# Shaping a nanobody against a DUF1330 protein

The nanobody covers a mostly helical surface of its target, a DUF1330 domain-containing protein from Bacteroidota. The patch mixes nonpolar side chains with amides and charged groups, and takes in a short connecting loop and a lysine on a strand. Every structure and outcome here is a prediction, and none rests on a binding measurement.

Target sequence: MIVYYINSYDIEDEAEFEKYPPKVRPLLEKYGAEVLASDTNALPVEGTARKMNAIIKFPSLEAALQCYNDPEYAAIKEIRHRSVKNCTMVLVKAFEKEL

Starting nanobody: QVQLVESGGGLVQAGGSLRLSCAASGFTSSIYAAYWYRQAPGKEREWVAAINLRSGTTRYADSVKGRFTISRDNAKNTVYLQMNSLKPEDTAVYYCNVFAVESDYRARDYWGQGTQVTVSA

A model of the two together, with the target as the first chain:
Amino acid sequence: MIVYYINSYDIEDEAEFEKYPPKVRPLLEKYGAEVLASDTNALPVEGTARKMNAIIKFPSLEAALQCYNDPEYAAIKEIRHRSVKNCTMVLVKAFEKEL
Amino acid sequence: QVQLVESGGGLVQAGGSLRLSCAASGFTSSIYAAYWYRQAPGKEREWVAAINLRSGTTRYADSVKGRFTISRDNAKNTVYLQMNSLKPEDTAVYYCNVFAVESDYRARDYWGQGTQVTVSA
């Protein structure tokens, strides 16, 4: 079943954060991910919005969790932790067709 | 009740070795990965080592590469950190961290209470 990461955060240290996307891209490819959106200046419509918002499609829940838990990501994740704040990452399921 | 219990810390002279253990209990689900972190007094917590429990693949922080080894015993639900060639700068509280997906389909991030490692000059 297809799942999506819905990732949202504010970038506090842009120079440090610039190291993150090129390091994470090979991991996304390894697990068959597709970046559907990555917007650093999202339009707030209602509520308190974060500036960075991304949607990343994975072919399965297992692929998404294995990507997050790949030891290569452990070090890369630390770059994000020290360069952003207010981060949320959630996995959402694609719609299933009803009978 | 899910619990992580670290043990194996203590006082050791520089150049010595310790093996930390993180025993996991109460899980009803899949454990995906285990990590070791450490925090020295007055410093931010830092990542030390990671293991993917499905693949067995490991990774280490640069400061510990070649000296520390993370491993697992799946039969005992235990993760280890073998620390060799210890240096005074390795002095810290060491924390075990586990990522799991529980039977209620919720991902959970579990932490132990920590074990003190002190390396004397």
């Amino acid at each position: 079943m297809i799942v999506y990461y819905i990732n949202s955060y504010d970038i506090e240290d842009e120079a440090e954060f610039e190291k993150y996307p090129p390091k994470v891209r090979p991991l996304l490819e390894k697990y068959g991910a597709e970046v559907l959106a990555s917007d650093t200046n999202a339009l707030p419509v209602e509520g308190t919005a974060r500036k960075m918002n991304a949607i990343i499609k994975f072919p399965s829940l297992e692929a998404a969790l294995q990507c997050y838990n790949d030891p290569e990501y452990a070090a890369i994740k630390e770059i994000r932790h020290r360069s952003v704040k207010n981060c949320t990452m959630v996995l959402v399921k694609a719609f299933e067709k009803e009978l | 009740q899910v619990q992580l219990v670290e043990s194996g810390g203590g006082l050791v002279q520089a150049g010595g070795s310790l093996r930390l253990s993180c025993a996991a209990s109460g899980f009803t689900s899949s454990i995906y990965a285990a990590y070791w972190y450490r925090q020295a007094p007055g410093k931010e917590r830092e990542w030390v080592a990671a293991i993917n429990l499905r693949s067995g693949t490991t990774r280490y922080a640069d400061s510990v590469k070649g000296r520390f080894t993370i491993s697992r015993d799946n039969a005992k639900n235990t993760v280890y950190l073998q620390m060799n060639s210890l240096k005074p700068e390795d002095t810290a509280v060491y924390y075990c961290n586990v990522f799991a997906v529980e039977s209620d389909y919720r991902a959970r991030d579990y932490w132990g209470q920590g074990t003190q490692v002190t390396v004397s000059a």

Each round alters the current lead, the best design so far. Target residues are always marked as such; all others belong to the nanobody, whose binding loops are CDR1, CDR2 and CDR3.

## 1. What does p.Tyr35Leu/p.Asn52Leu do?

Tyr35 in CDR1 hydrogen-bonds to target Asn69 and rests against target Ala74. Asn52 in CDR2 hydrogen-bonds to the target's Gln66 and Asn69 backbone, and touches its Pro71.

The pair is computed to be unfavorable, with no reliable binding pose. Leucine side chains cannot form hydrogen bonds, a plausible cost at either position.

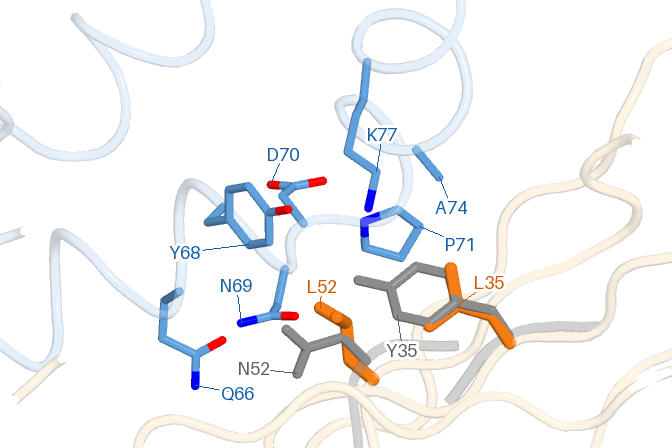
Changes p.Tyr35Leu/p.Asn52Leu are overlaid on the earlier pose, with old side chains gray, new ones orange, and target residues including Gln66, Asn69 and Ala74 blue. Each close-up shows one of several predicted models, with close polar atoms joined by dashes; some don't hold up in repeat predictions, and the text doesn't count them.

## 2. How does p.Tyr35Ser/p.Phe99Val fare?

Tyr35 bonds to target Asn69, while Phe99 in CDR3 lies against target Leu65, Tyr68 and Asn69.

This variant is computed to be unfavorable and cannot be placed with confidence. Removing two aromatic rings probably leaves the surface around target Asn69 poorly covered.

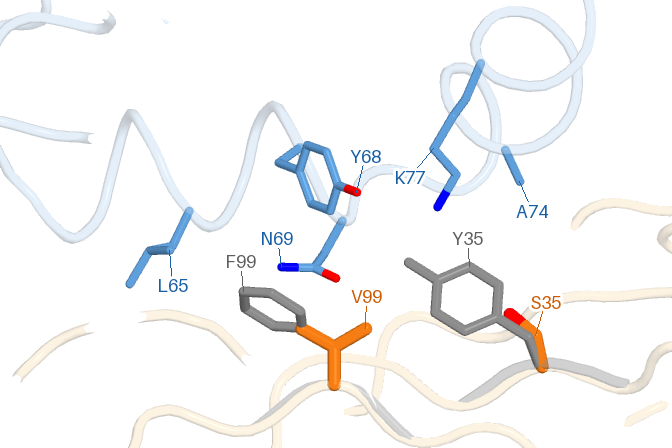
Changes p.Tyr35Ser/p.Phe99Val are overlaid on the earlier pose near target Leu65, Tyr68 and Asn69.

## 3. What follows from p.Tyr32Leu/p.Thr58Ile/p.Val101Trp/p.Tyr105Val?

Tyr32 in CDR1 hydrogen-bonds to target Glu62 and contacts target Leu65 and Asn69. Thr58 in CDR2 grazes target Pro71. In CDR3, Val101 brushes target Leu65, and Tyr105 meets target Leu61 and Lys93.

Together, the changes are computed to be unfavorable. The pose is uncertain, and no single change can be blamed.

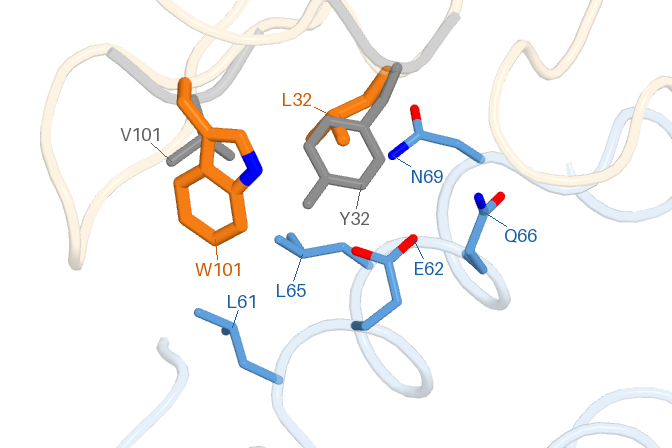
Changes p.Tyr32Leu/p.Val101Trp are overlaid on the earlier pose near target Glu62 and Leu65.

## 4. What does p.Ala50Val do?

Ala50 in CDR2 sits against target Pro71.

Valine is computed to be favorable and enters the current lead. It touches target Pro71 and Ala74, while Tyr35 loses its contact with the latter. The extra methyl groups may fill this nonpolar spot more fully.

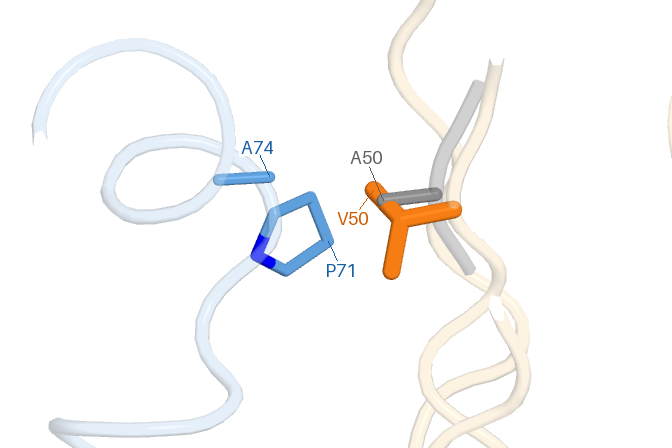
Change p.Ala50Val appears beside target Pro71 and Ala74.

## 5. How does p.Tyr32Ser/p.Val50Met fare?

Tyr32 bonds to target Glu62 and lies along target Leu65, Gln66 and Asn69. Val50 covers target Pro71 and Ala74.

The result is computed to be strongly unfavorable, and no dependable pose emerges. Serine may cover too little surface, methionine may be too long, or both.

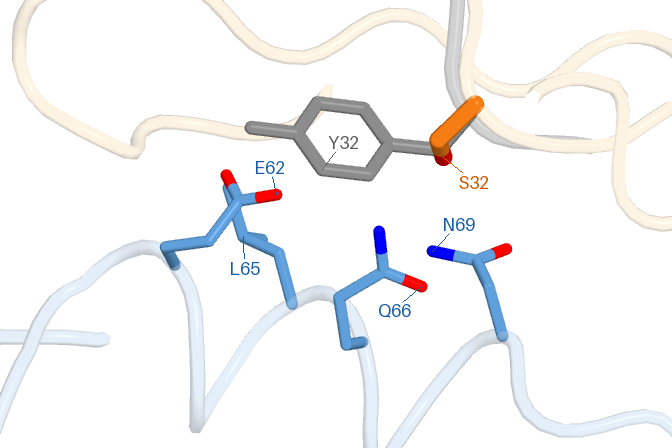
Change p.Tyr32Ser is overlaid on the earlier pose near target Glu62 and Leu65.

## 6. What comes of p.Tyr35Glu/p.Asn52Lys/p.Arg54Tyr/p.Phe99Trp?

Tyr35, Asn52 and Phe99 all contact target Asn69. Arg54 in CDR2 forms a salt bridge with target Glu62 and leans on target Gln66.

This set is computed to be strongly unfavorable, leaving the pose unresolved. New charges and larger groups could disrupt the fit around target Asn69, though their effects cannot be separated.

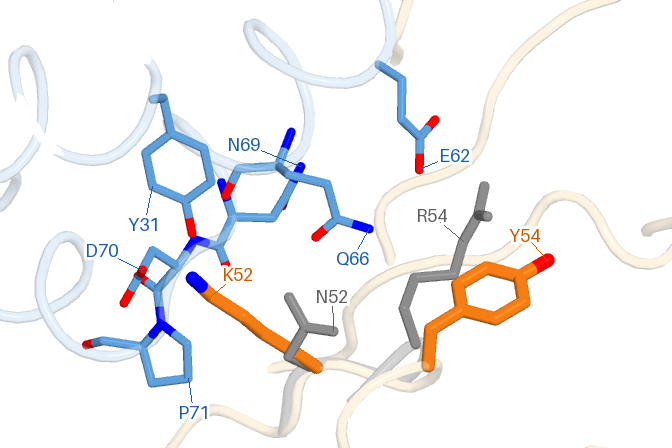
Changes p.Asn52Lys/p.Arg54Tyr are overlaid on the earlier pose near target Glu62, Gln66 and Asn69.

## 7. What happens with p.Tyr32Arg?

Tyr32 spans target Leu65, Gln66 and Asn69 and hydrogen-bonds to target Glu62.

Arginine here is computed to be strongly unfavorable, with no trustworthy pose. Although it could in principle pair with the glutamate, its charged tip may be a poor neighbor for target Leu65.

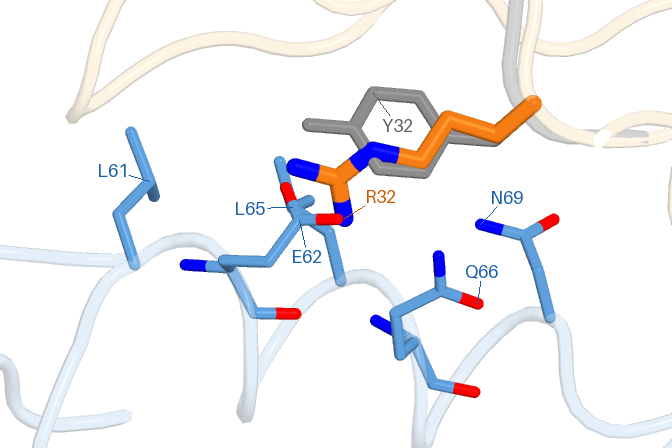
Change p.Tyr32Arg is overlaid on the earlier pose near target Glu62 and Leu65.

## 8. What does p.Tyr35Ala do?

In the current lead, Tyr35 hydrogen-bonds to target Asn69.

The change is computed to be strongly unfavorable, and the nanobody's placement becomes uncertain. Alanine removes both ring and hydroxyl, so lost bulk and lost bonding may each matter. Losing this tyrosine could also have contributed in rounds 1, 2 and 6.

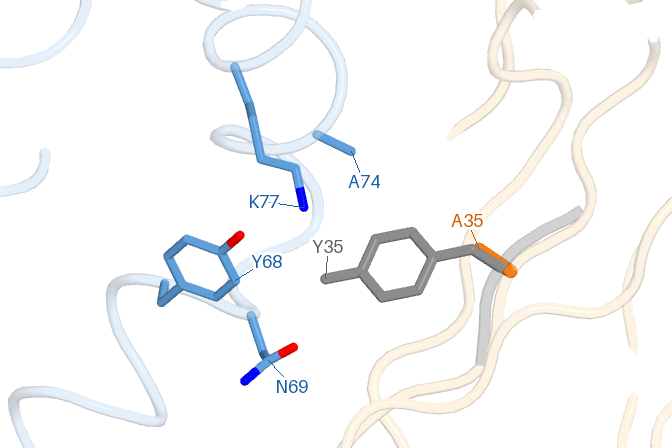
Change p.Tyr35Ala is overlaid on the earlier pose near target Asn69 and Ala74.

## 9. How does p.Arg54Ile fare?

Arg54 pairs with target Glu62 and rests on target Gln66.

Isoleucine is computed to be unfavorable and yields no reliable pose. A branched hydrocarbon probably suits these polar neighbors poorly.

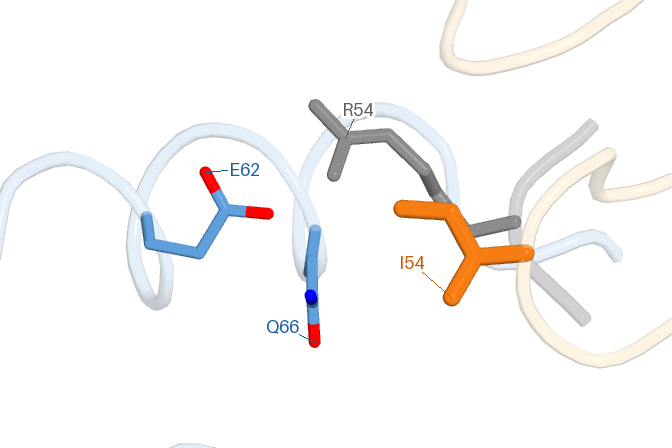
Change p.Arg54Ile appears with target Glu62 and Gln66.

## 10. What follows from p.Tyr32Leu/p.Arg59Gly?

Tyr32 contacts target Glu62, Leu65, Gln66 and Asn69. Arg59 in CDR2 lies against target Pro71 and forms a salt bridge with target Glu72.

The pair is computed to be favorable, and both changes carry forward. Leu32 keeps only the contact with target Leu65, and Gly59 just grazes target Pro71. Leucine may supply nonpolar contact that serine and arginine do not, but the thinner contacts leave the gain unexplained.

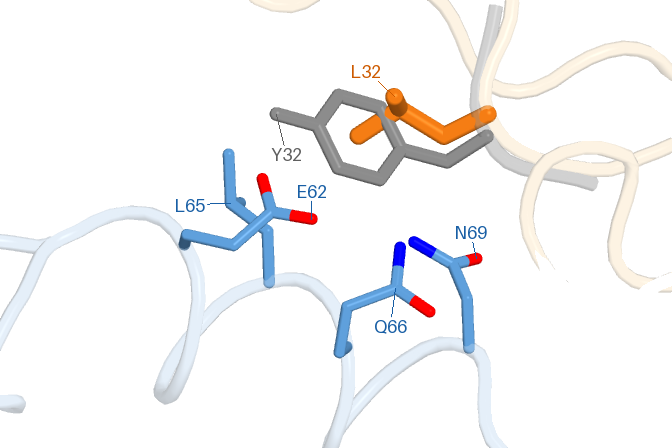
Change p.Tyr32Leu appears with target Glu62, Leu65, Gln66 and Asn69.

## 11. What comes of p.Ile31Leu/p.Val50Ala?

Ile31 in CDR1 has no lasting target contact, while Val50 touches target Pro71 and Ala74.

Computed to be favorable, this variant becomes the current lead. Leu31 makes no steady contact, and Ala50 touches only target Pro71. Tyr35 regains target Ala74 but loses its bond to target Asn69, and framework Tyr37 hydrogen-bonds to target Glu78. Leu32 and Arg54 loosen from target Leu65 and Gln66, respectively. Given round 4, the preferred size at position 50 may depend on its surroundings, or Leu31 may help indirectly.

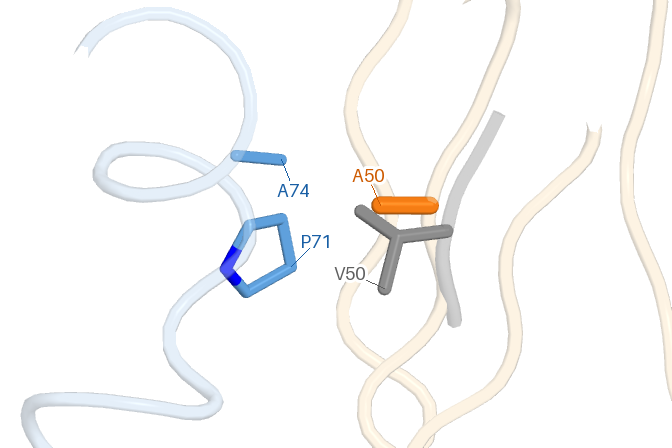
Change p.Val50Ala appears beside target Pro71 and Ala74.

## 12. What happens with p.Asn52Ser?

Asn52 hydrogen-bonds to the target's Gln66 and Asn69 backbone while touching its Pro71.

Serine is computed to be strongly unfavorable, with no settled pose. Polarity alone seems insufficient: the longer asparagine amide probably bridges partners that a hydroxyl cannot reach together.

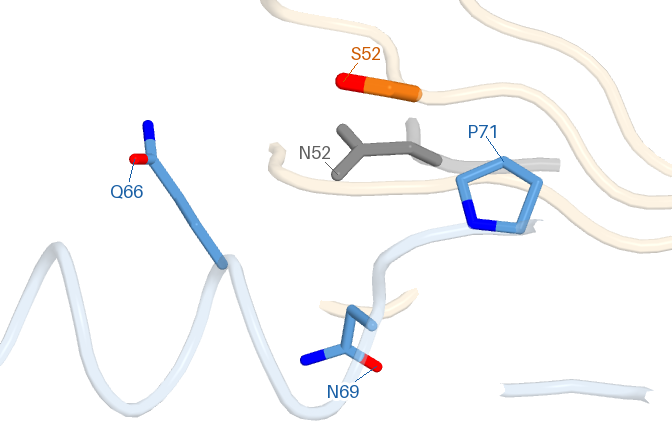
Change p.Asn52Ser appears with target Gln66, Asn69 and Pro71.

## 13. How does p.Arg54Gln/p.Thr57Ser/p.Val101Leu/p.Asp104Glu fare?

In CDR2, Arg54 now only brushes target Gln66, and Thr57 rests on target Pro71. In CDR3, Val101 meets target Leu65, and Asp104 has no steady partner.

The combination is computed to be favorable and is kept. Gln54 hydrogen-bonds to target Gln66, and Glu104 forms a salt bridge with target Lys93, probably through its longer reach. Ser57 and Leu101 retain their predecessors' contacts. The new polar links may explain the gain, but neither is tested alone.

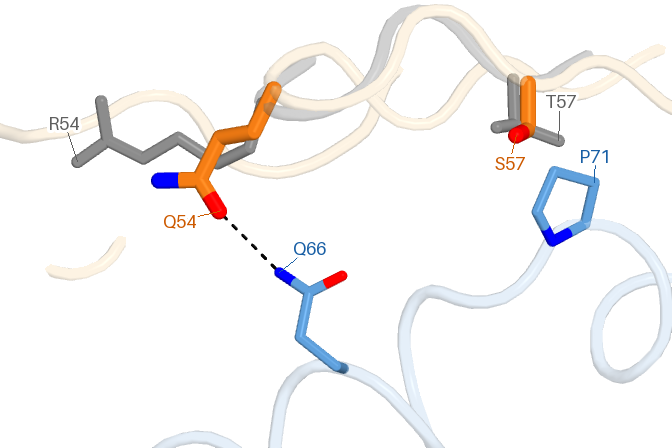
Changes p.Arg54Gln/p.Thr57Ser appear beside target Gln66 and Pro71.

## 14. What does p.Asn52Asp/p.Gln54Asn/p.Ser57Thr/p.Leu101Trp do?

Asn52 and Gln54 both bond to target Gln66. Asn52 and Ser57 touch target Pro71, and Leu101 touches target Leu65.

These changes are computed to be strongly unfavorable, and no pose is convincing. Possible causes include aspartate's lack of a side-chain hydrogen-bond donor, the shorter reach at position 54, and tryptophan's bulk.

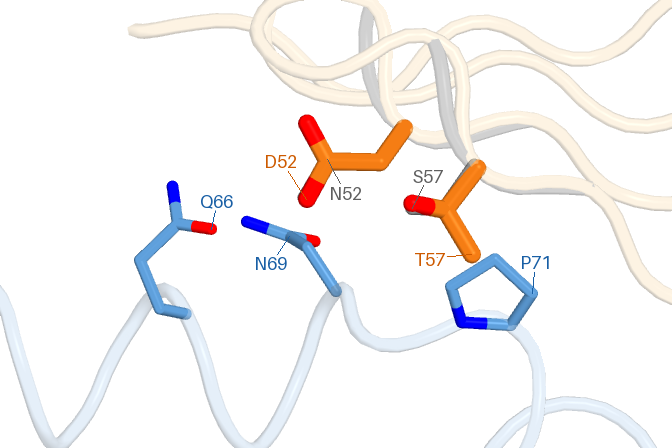
Changes p.Asn52Asp/p.Ser57Thr are overlaid on the earlier pose near target Gln66, Asn69 and Pro71.

## 15. What follows from p.Ala33Gly/p.Ser55Thr?

Ala33 in CDR1 sits against target Asn69, while Ser55 in CDR2 has no lasting contact.

This pair is computed to be favorable and joins the current lead. Gly33 only skims target Asn69, Thr55 brushes target Gln66, and Tyr35 recovers its hydrogen bond to target Asn69. Glycine might make room for that bond, though either change could be responsible.

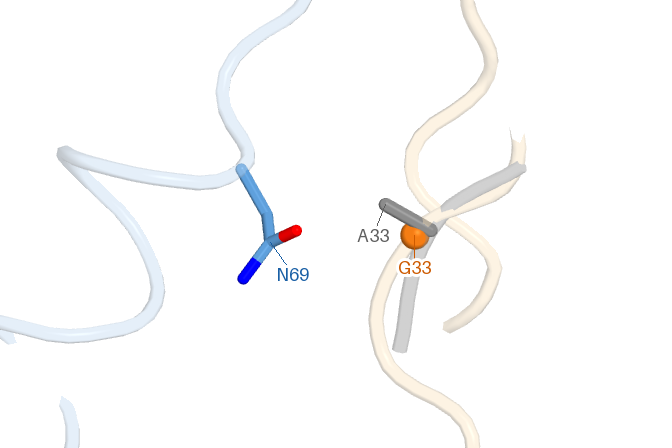
Change p.Ala33Gly appears beside target Asn69.

## 16. What comes of p.Ser57Arg/p.Phe99Thr?

Ser57 touches target Pro71, and Phe99 covers target Leu65, Tyr68 and Asn69.

The outcome is computed to be strongly unfavorable. Arg57 still touches target Pro71 and adds salt bridges to target Asp70 and Glu72, but approaches the like-charged target Lys30. Thr99 hydrogen-bonds to target Asn69. Lost aromatic packing, charge repulsion or both probably outweigh the new bonds.

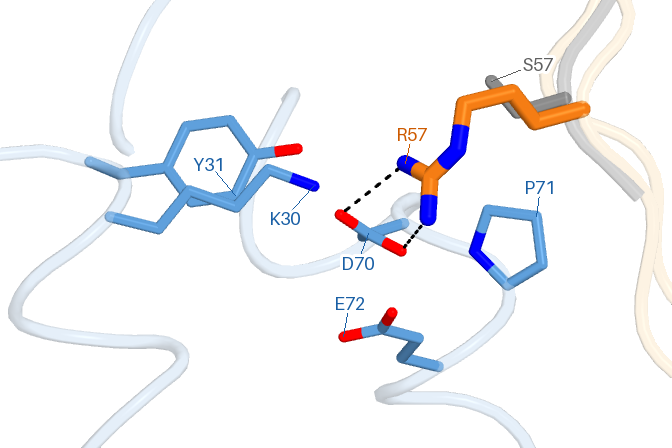
Change p.Ser57Arg appears with target Lys30, Asp70, Pro71 and Glu72.

## 17. What happens with p.Ile51Leu?

Ile51 in CDR2 makes only glancing contact with target Pro71.

The swap is computed to be about neutral, so the current lead keeps isoleucine. Leu51 has no steady target contact, suggesting that these similar side chains contribute little directly to the interface.

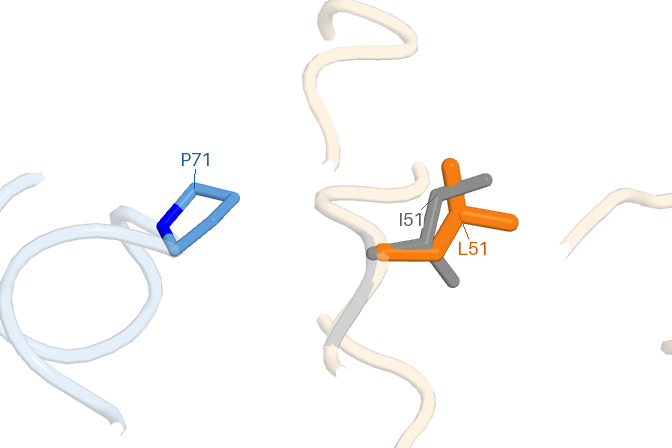
Change p.Ile51Leu appears near target Pro71.

## The resulting design

The best design comes from round 15. It is computed to be far more favorable than the start, has a confidently predicted interface, and carries p.Ile31Leu/p.Tyr32Leu/p.Ala33Gly/p.Arg54Gln/p.Ser55Thr/p.Thr57Ser/p.Arg59Gly/p.Val101Leu/p.Asp104Glu.

Final sequence: QVQLVESGGGLVQAGGSLRLSCAASGFTSSLLGAYWYRQAPGKEREWVAAINLQTGSTGYADSVKGRFTISRDNAKNTVYLQMNSLKPEDTAVYYCNVFALESEYRARDYWGQGTQVTVSA

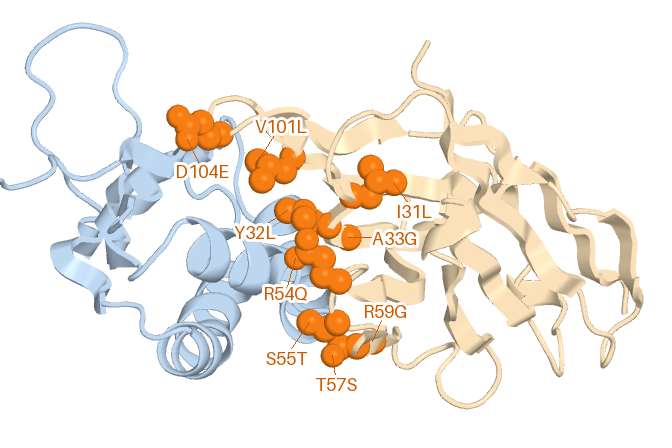
The final complex shows the target in pale blue and the nanobody in pale orange, with side chains that differ from the start as orange spheres.

## What this target wants from a binder

The predictions favor a core around target Asn69: tyrosine at position 35, an asparagine amide at 52, and a phenylalanine ring at 99. Single changes support the first two, whereas Phe99 is replaced only in combinations.

Around that core, they favor leucines at 32 and 101 against target Leu65, small residues at 50 and 57 against target Pro71, a polar residue at 54, and glutamate at 104 reaching target Lys93. Most of these preferences rest on grouped changes. Framework Trp47, never varied, covers target Ala74, Ala75 and Glu78.

They disfavor shrinking Tyr35 or Asn52, arginine at 32, and isoleucine at 54. Extra salt bridges are no guarantee of stronger predicted binding, particularly when they come with a nearby like charge and the loss of aromatic packing.